User: What is the target?

Reply: It is a DUF4351 domain-containing protein from Cyanophyceae, the cyanobacteria. The sequence used may cover just one domain.

User: Where is the site, and how does the binder, a nanobody, sit on it? These are the sequences.

Target: MRLDMAVLRESPWYQEIEQRGIQQGVQQGARQQLIRVLRRRFGEISQEVEARLEGESVEQLENLMDSAIAVSSLNEFVVILFR

Starting nanobody: QVQLVESGGGLVQAGGSLRLSCAVSGRTPIILAMGWFRQAPGKEREFVAGIEWFSGKTYVADSAKGRFTISRDNAKNSVYLQMDSLKPEDTALYYCAAQVNVNTDPLETESDYDYWGQGTQVTVSS

The predicted pose of the binder on its target:
């Protein structure tokens, strides 16, 4: 027997939780791809950099990805990130 | 203004250990690297150890390799130099320095450091 998901999906509370979950998943995916690019280009990066990326929106992470590809060093990326 | 304050220097017998600390205070720009330099009387200041802040990579001069370890503490905005197996030739004034501008030169390059502390004396007796 399955739950009555149709009733749950229509509640404003459920829709808010689902939308938040989707947004968090996209943000975490973008963050992980950026971290992967930084590690591949520059090697190990500090937990401080990884944690700072947690607070960035998807749009900000996409812009930071452009920067991560364009910069010549981790320090150039960090100056952009912490501005 | 960035202010760098060294501490932990003193008199120690050969074979002993000291831990130097460098506290960063004031209205700070983003620190990209920290280094320790030393100057013995009548000699030029020389690189001892450095750390890239956001990669965690460390560099230690050949004269100190295996004996000195540099580390950092983000929570206290501090960098440390653990000095083990000290020798009389390690006697010097030890300076902490910080890079806040992006540079392409190695961390050993003194002119790339933008801020300097006043120094802390380390004296190693035989």
């Amino acid at each position: 027997m399955r739950l009555d998901m149709a009733v749950l999906r229509e509640s404003p509370w459920y829709q808010e939780i689902e939308q938040r979950g989707i947004q968090q998943g996209v943000q975490q995916g973008a963050r992980q791809q950026l971290i992967r690019v930084l590690r591949r280009r520059f090697g190990e990066i500090s937990q401080e950099v990884e944690a700072r990326l947690e607070g960035e929106s998807v749009e900000q992470l996409e812009n930071l990805m452009d920067s991560a590809i364009a910069v010549s060093s981790l320090n150039e990326f960090v100056v952009i990130l912490f501005r | 203004q960035v202010q760098l304050v060294e501490s932990g220097g003193g008199l120690v017998q050969a074979g002993g250990s000291l831990r130097l600390s460098c506290a960063v205070s004031g209205r700070t720009p983003i620190i990209l690297a920290m280094g320790w330099f030393r100057q013995a009387p009548g000699k030029e200041r020389e690189f001892v150890a450095g750390i890239e802040w956001f990669s965690g990579k460390t560099y230690v001069a050949d004269s100190a390799k295996g004996r000195f370890t540099i580390s950092r503490d983000n929570a206290k905005n501090s960098v440390y130099l653990q000095m083990d197996s000290l020798k009389p030739e390690d006697t010097a004034l030890y300076y902490c320095a910080a890079q806040v501008n992006v540079n392409t030169d190695p961390l050993e390059t003194e002119s790339d450091y933008d801020y300097w502390g006043q120094g802390t004396q380390v004296t190693v007796s035989s």

Reply: The site combines the target's Gly43 to Ser46 loop with helical surface, including Phe42, Glu48, Val49 and much of Leu74 to Phe82. The nanobody starts with CDR1 against Asn75, Val79 and Phe82, CDR2 by Ser46 and Val78, and CDR3 on Asn75 and Glu76. Its framework Arg72 forms a salt bridge with the target's Glu48. Numbering is sequential along each chain, not an antibody scheme.

All structures and effects here come from computational prediction, with no binding measured. Each round is compared with the reference, the best design up to that point.

User: What does mutating the nanobody's Ile30 to Tyr do?

Reply: Predicted affinity decreases. In CDR1, Ile30 rests against the target's Phe82, whereas the tyrosine variant cannot be placed reliably. A large ring with a polar tip may fit this spot poorly.

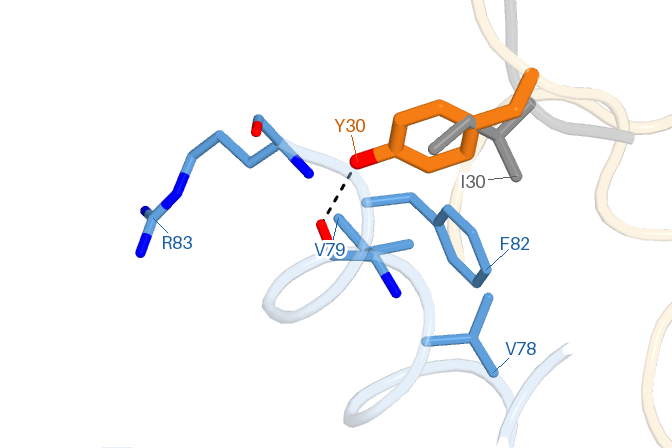
Ile30 to Tyr near Val78, Val79, Phe82 and Arg83, with the old side chain gray, the new one orange and target residues blue. Only one of the repeated predictions is pictured each time, with dashes for its possible hydrogen bonds; the text goes by what most predictions agree on, which may be fewer bonds.

User: And Ile30 to Ser?

Reply: This is predicted to weaken binding, and the pose is again uncertain. Small, polar serine probably cannot replace the hydrophobic surface that isoleucine offers the target's Phe82.

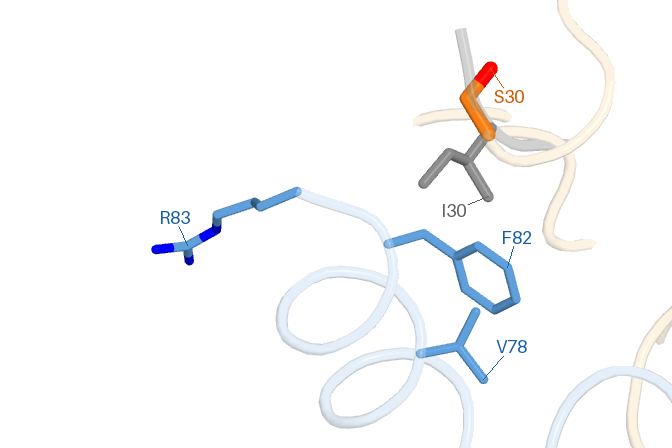
Ile30 to Ser, with the target's Val78, Phe82 and Arg83.

User: What about Phe54 to Ile, in CDR2?

Reply: The predicted effect is negative. Phe54 lies against the target's Glu48, Val49, Val78 and Phe82, while its backbone hydrogen-bonds to Ser46. No dependable pose emerges with isoleucine, which is hydrophobic too but may lack the ring's reach and flat shape.

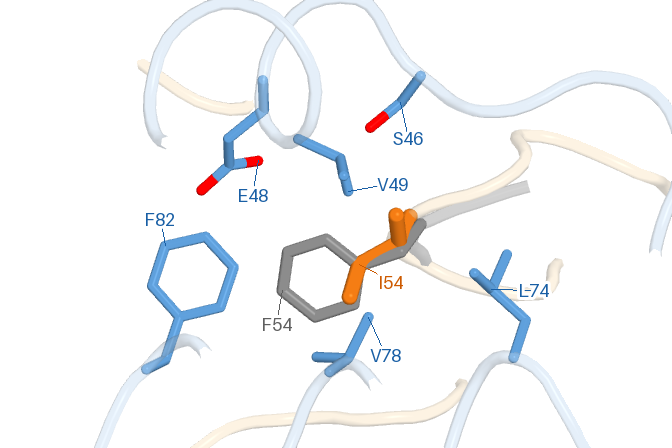
Phe54 to Ile, overlaid on the earlier pose, among the target's Ser46, Val49, Val78 and Phe82.

User: How does Ile30 to Phe fare?

Reply: Predicted affinity decreases, and the binding position is unclear. Phenylalanine is tyrosine without the hydroxyl, so the trouble beside the target's Phe82 may be the ring itself.

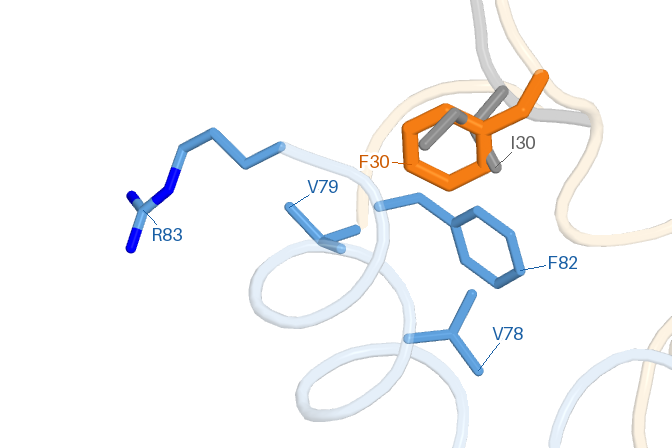
Ile30 to Phe beside the target's Val78, Val79, Phe82 and Arg83.

User: What happens with Gly56 to Val?

Reply: The mutation is predicted to strengthen binding, so it enters the reference. Glycine at this CDR2 position makes no lasting contact, while valine leans on the target's Glu44. Despite its charge, glutamate has a hydrocarbon stretch to pack against, and valine may also stiffen the binder's loop.

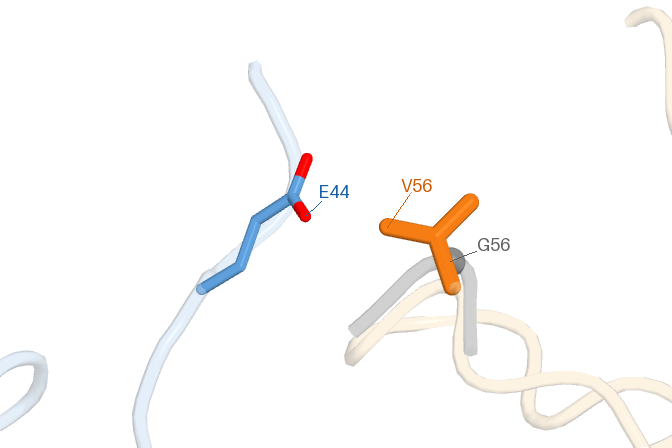
Gly56 to Val next to the target's Glu44.

User: And its neighbour, Lys57 to Tyr?

Reply: Here the predicted effect is negative. Lys57 only grazes the target's Phe42, and with tyrosine the complex has no trustworthy pose. Losing a positive charge near the target's acidic Glu44 might matter, though no salt bridge is seen.

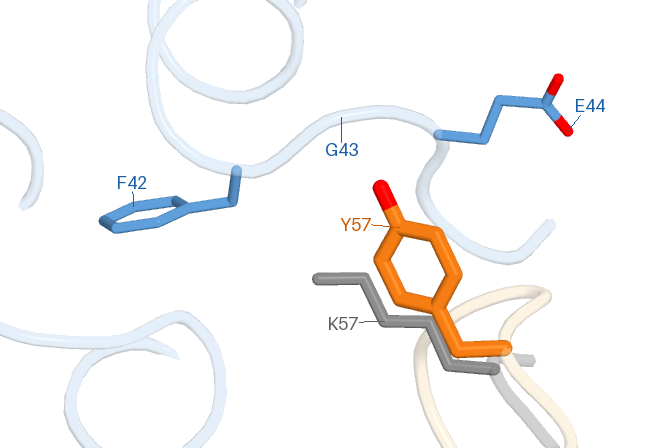
Lys57 to Tyr, with the target's Phe42, Gly43 and Glu44.

User: What does Ile30 to Tyr do now that Val56 is present?

Reply: Predicted affinity decreases sharply. Isoleucine still meets the target's Phe82 in the reference, and tyrosine again leaves the pose unresolved. Val56 does not appear to make room for a ring in CDR1.

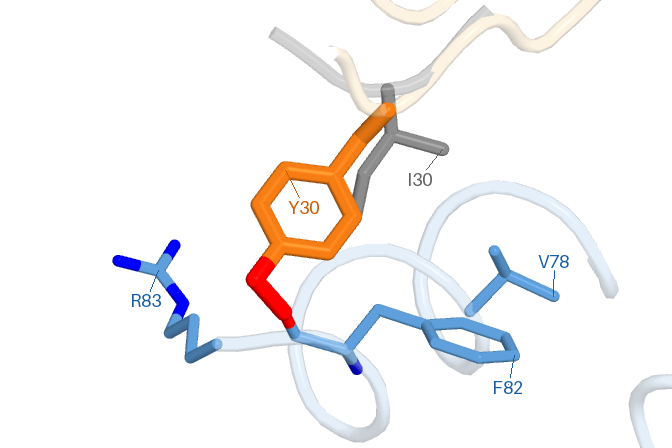
Ile30 to Tyr near the target's Val78, Phe82 and Arg83.

User: How about Lys57 to Leu?

Reply: It is predicted to weaken binding. Lysine's faint touch on the target's Phe42 goes, and leucine finds no regular partner. That small change hardly explains the result, though both replacements here remove the charge.

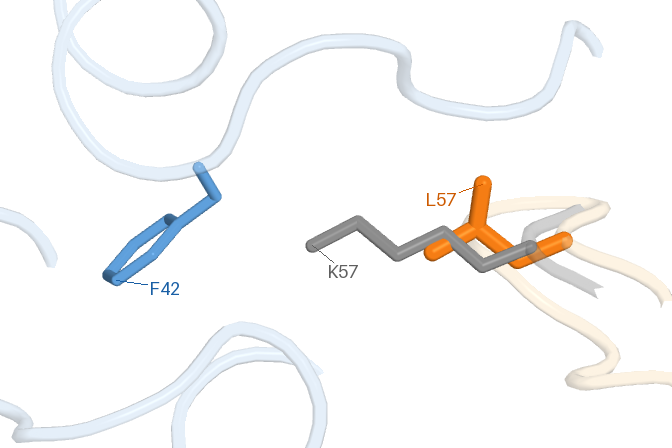
Lys57 to Leu beside the target's Phe42.

User: What about Ile30 to Leu together with Ser55 to Leu?

Reply: Predicted affinity increases, and both mutations join the reference. Leu30 keeps the contact with the target's Phe82 and extends to Val78 and Val79. In CDR2, Ser55 only brushes the target's Glu44 and Leu74, whereas Leu55 settles against Phe42 and Leu74. The binder's Val56 also gains a backbone-to-backbone hydrogen bond with Glu44. Both leucines plausibly bury hydrophobic surface, but this round cannot divide the credit.

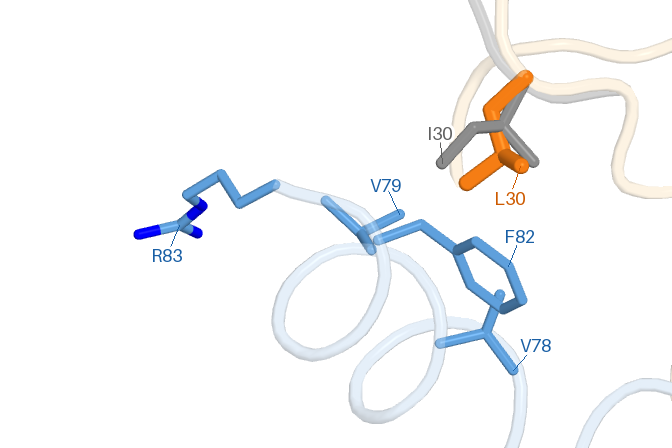
Ile30 to Leu, with the target's Val78, Val79, Phe82 and Arg83.

User: What does Trp53 to Phe do?

Reply: The predicted effect is positive, and Phe53 is carried forward. This CDR2 mutation gives up tryptophan's hydrogen bond to the target's Glu48, leaving just a light touch on Ser46. Meanwhile, the binder's Leu55 gains contact with Gly43. The smaller ring may let the loop seat better, although the contacts explain the gain only partly.

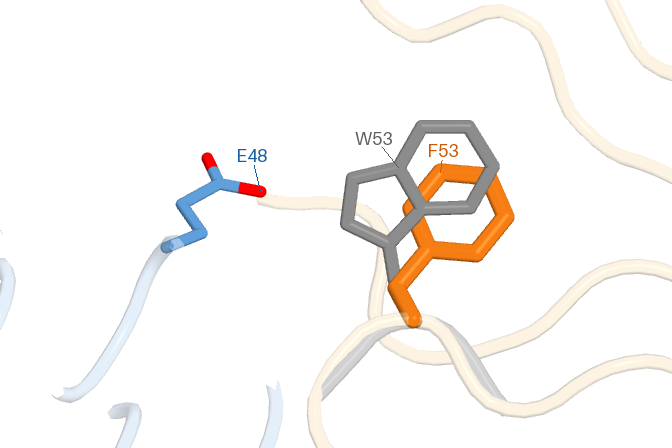
Trp53 to Phe near the target's Glu48.

User: And Pro29 to Asp combined with Leu55 to Thr?

Reply: The pair is predicted to weaken binding greatly. Neither proline nor aspartate at CDR1 position 29 holds a contact. Thr55 keeps the target's Leu74 but loses Phe42 and Gly43, and the binder's Val56 trades its backbone bond with Glu44 for contact with Ser46. The binder's Leu30 also leaves Val78 and Phe82 for Arg83, where it packs and makes a backbone hydrogen bond. Both loops seem to shift, and either mutation could contribute.

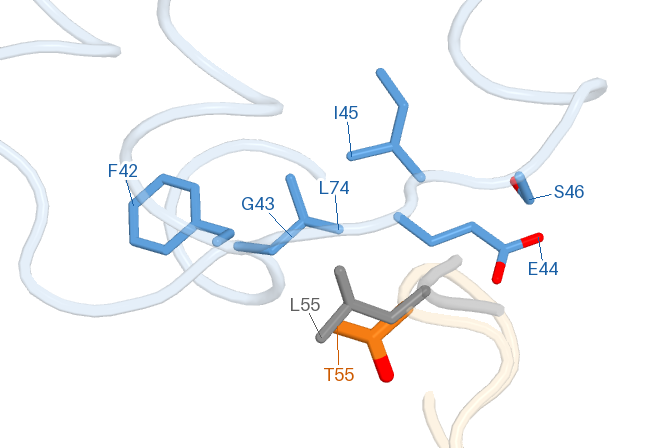
Leu55 to Thr, with the target's Phe42 to Ser46 stretch and Leu74.

User: What is the effect of Phe54 to Gln?

Reply: Predicted affinity decreases by a large margin. Glutamine retains the backbone bond to the target's Ser46 and still touches Val49 and Val78. It adds hydrogen bonds to Ser46 and Glu48, but loses the packing on Glu48 and Phe82. The polar bonds apparently cannot make up for a ring covering hydrophobic surface.

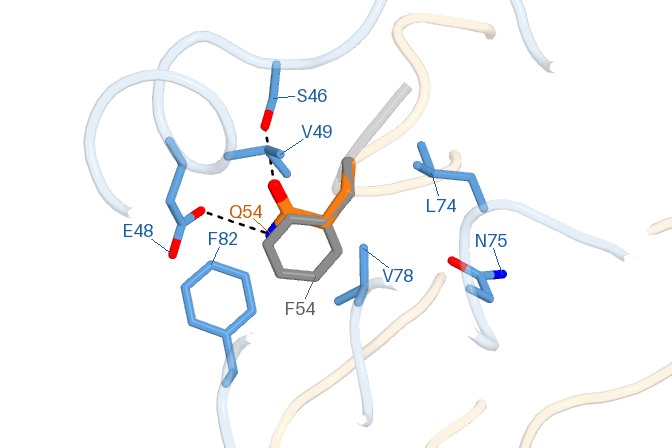
Phe54 to Gln among the target's Ser46, Glu48, Val49, Val78 and Phe82.

User: How do Leu32 to Glu and Phe54 to Leu fare together?

Reply: Their predicted effect is strongly negative. In the reference, CDR1's Leu32 rests on the target's Asn75, and Phe54 spans Val49, Val78 and Phe82. The variant has no convincing pose. A new charge near the target's Glu76 or the missing ring could be responsible, and the two cannot be separated.

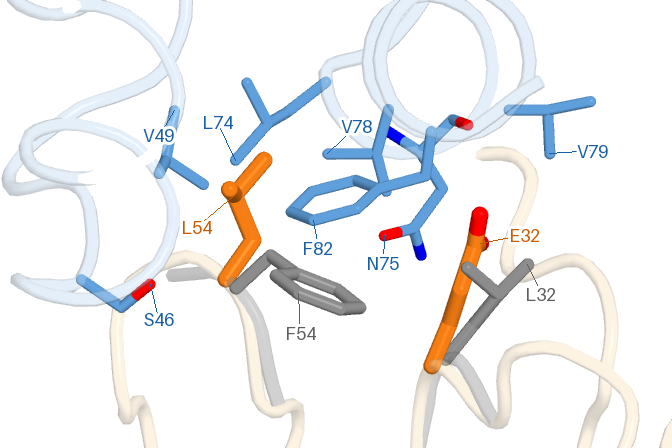
Phe54 to Leu and Leu32 to Glu, overlaid on the earlier pose, near the target's Val49, Asn75, Val78 and Phe82.

User: And Phe54 to Leu with Val56 to Ile?

Reply: A steep decrease in affinity is predicted. The pose is too uncertain to say what becomes of Phe54's contacts or Val56's hold on the target's Glu44. Every variant lacking Phe54 does worse, which casts suspicion on the leucine, but the bulkier Ile56 may share the blame.

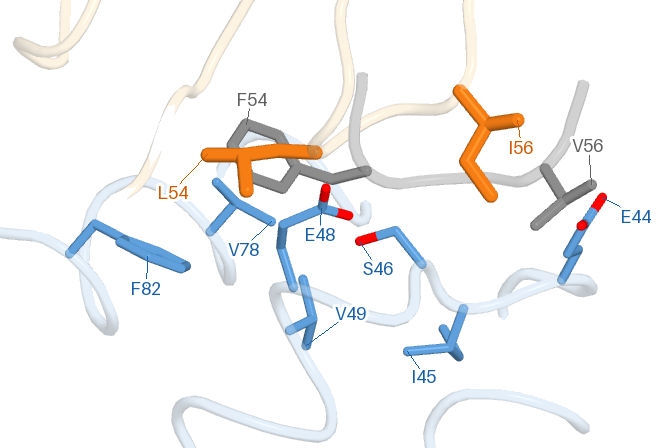
Phe54 to Leu and Val56 to Ile, with the target's Glu44, Ser46, Val49, Val78 and Phe82.

User: What about Val100 to Ile, in CDR3?

Reply: Predicted affinity is essentially unchanged, so the reference keeps valine. Neither residue makes sustained contact with the target, which probably leaves the extra carbon nothing to contribute.

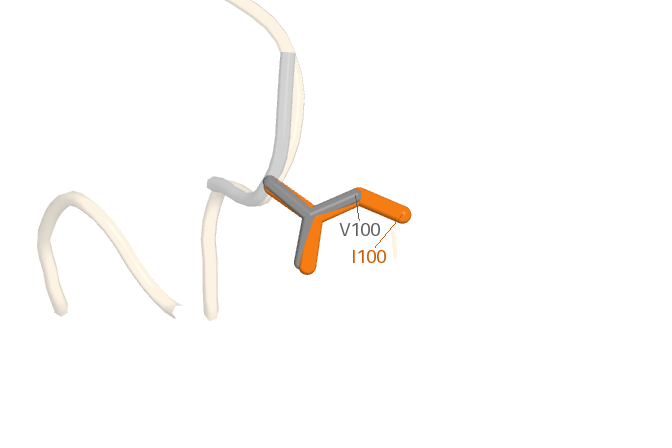
Val100 to Ile, with no target residue close enough to draw.

User: What does Leu30 to Pro do?

Reply: Binding is predicted to weaken. Proline still meets the target's Phe82 but loses Val78 and Val79, and the binder's Leu55 slips off Gly43. Proline's compact ring likely covers too little of the helix, and it also constrains the CDR1 backbone.

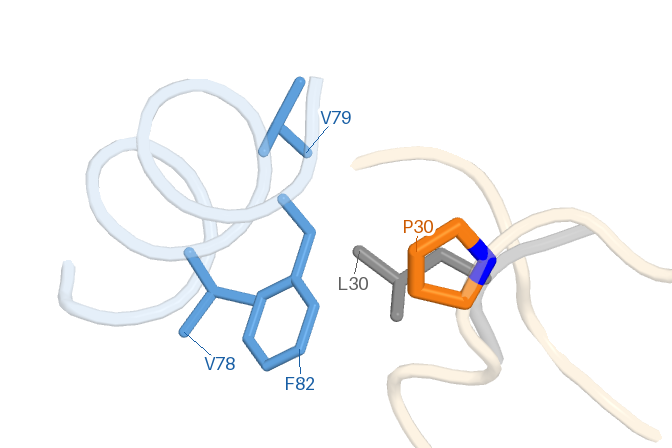
Leu30 to Pro against the target's Val78, Val79 and Phe82.

User: And Leu55 to Thr on its own?

Reply: The predicted effect is heavily negative. Threonine again keeps the target's Leu74 while losing Phe42 and Gly43, and the binder's Val56 again exchanges its backbone bond with Glu44 for contact with Ser46. This mutation therefore causes a large predicted loss without Asp29. Leucine's longer hydrophobic side chain seems to help hold CDR2 against the target's loop.

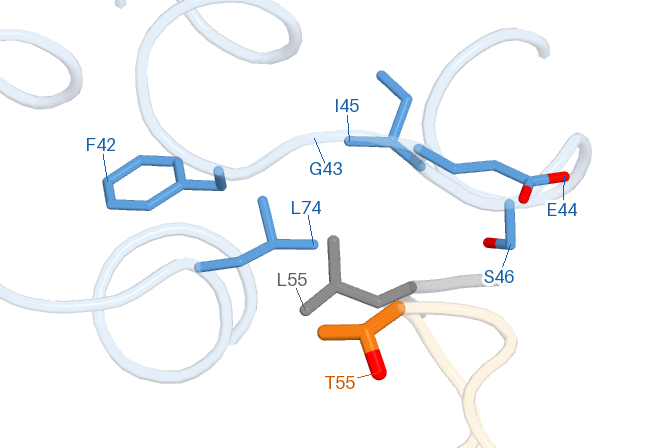
Leu55 to Thr alone, beside the target's Phe42 to Ser46 stretch and Leu74.

User: Which design is best overall?

Reply: It is the reference carrying Ile30 to Leu, Trp53 to Phe, Ser55 to Leu and Gly56 to Val. Its predicted affinity is far above the start's, and its interface is modelled with confidence.

Final nanobody: QVQLVESGGGLVQAGGSLRLSCAVSGRTPLILAMGWFRQAPGKEREFVAGIEFFLVKTYVADSAKGRFTISRDNAKNSVYLQMDSLKPEDTALYYCAAQVNVNTDPLETESDYDYWGQGTQVTVSS

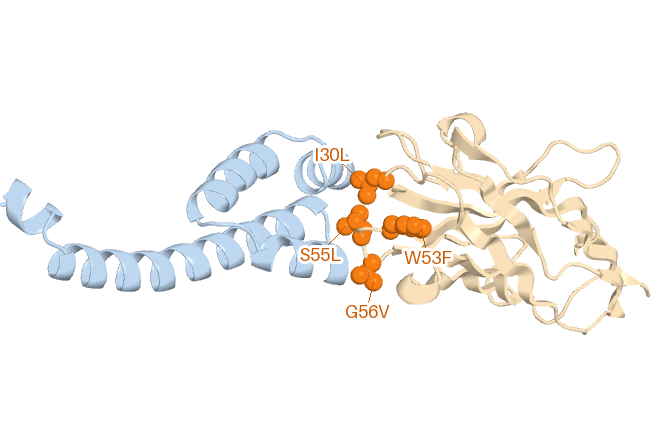
The whole final complex, with the target pale blue, the binder pale orange and side chains that differ from the start as orange spheres.

User: So what does this target want from a binder?

Reply: The predictions favor hydrophobic side chains of the right shape, mostly in CDR2. Position 54 does best with phenylalanine, covering the target's Val49, Val78 and Phe82. Leucine at 55 reaches Phe42, Gly43 and Leu74, and valine at 56 rests on Glu44. Backbone hydrogen bonds from 54 to Ser46 and from 56 to Glu44 accompany that packing. Phenylalanine is preferred over tryptophan at 53, and in CDR1 the best design has leucine at 30, across Val78, Val79 and Phe82.

Around this core, the binder's Arg72 pairs with Glu48, Glu52 hydrogen-bonds to Asn75, Leu32 touches Asn75, and Val102 meets Asn75 and Glu76. None of these is tested alone.

The predictions argue against aromatic residues, serine or proline at 30, threonine at 55, tyrosine or leucine in place of Lys57, and giving up the ring at 54, even for extra hydrogen bonds.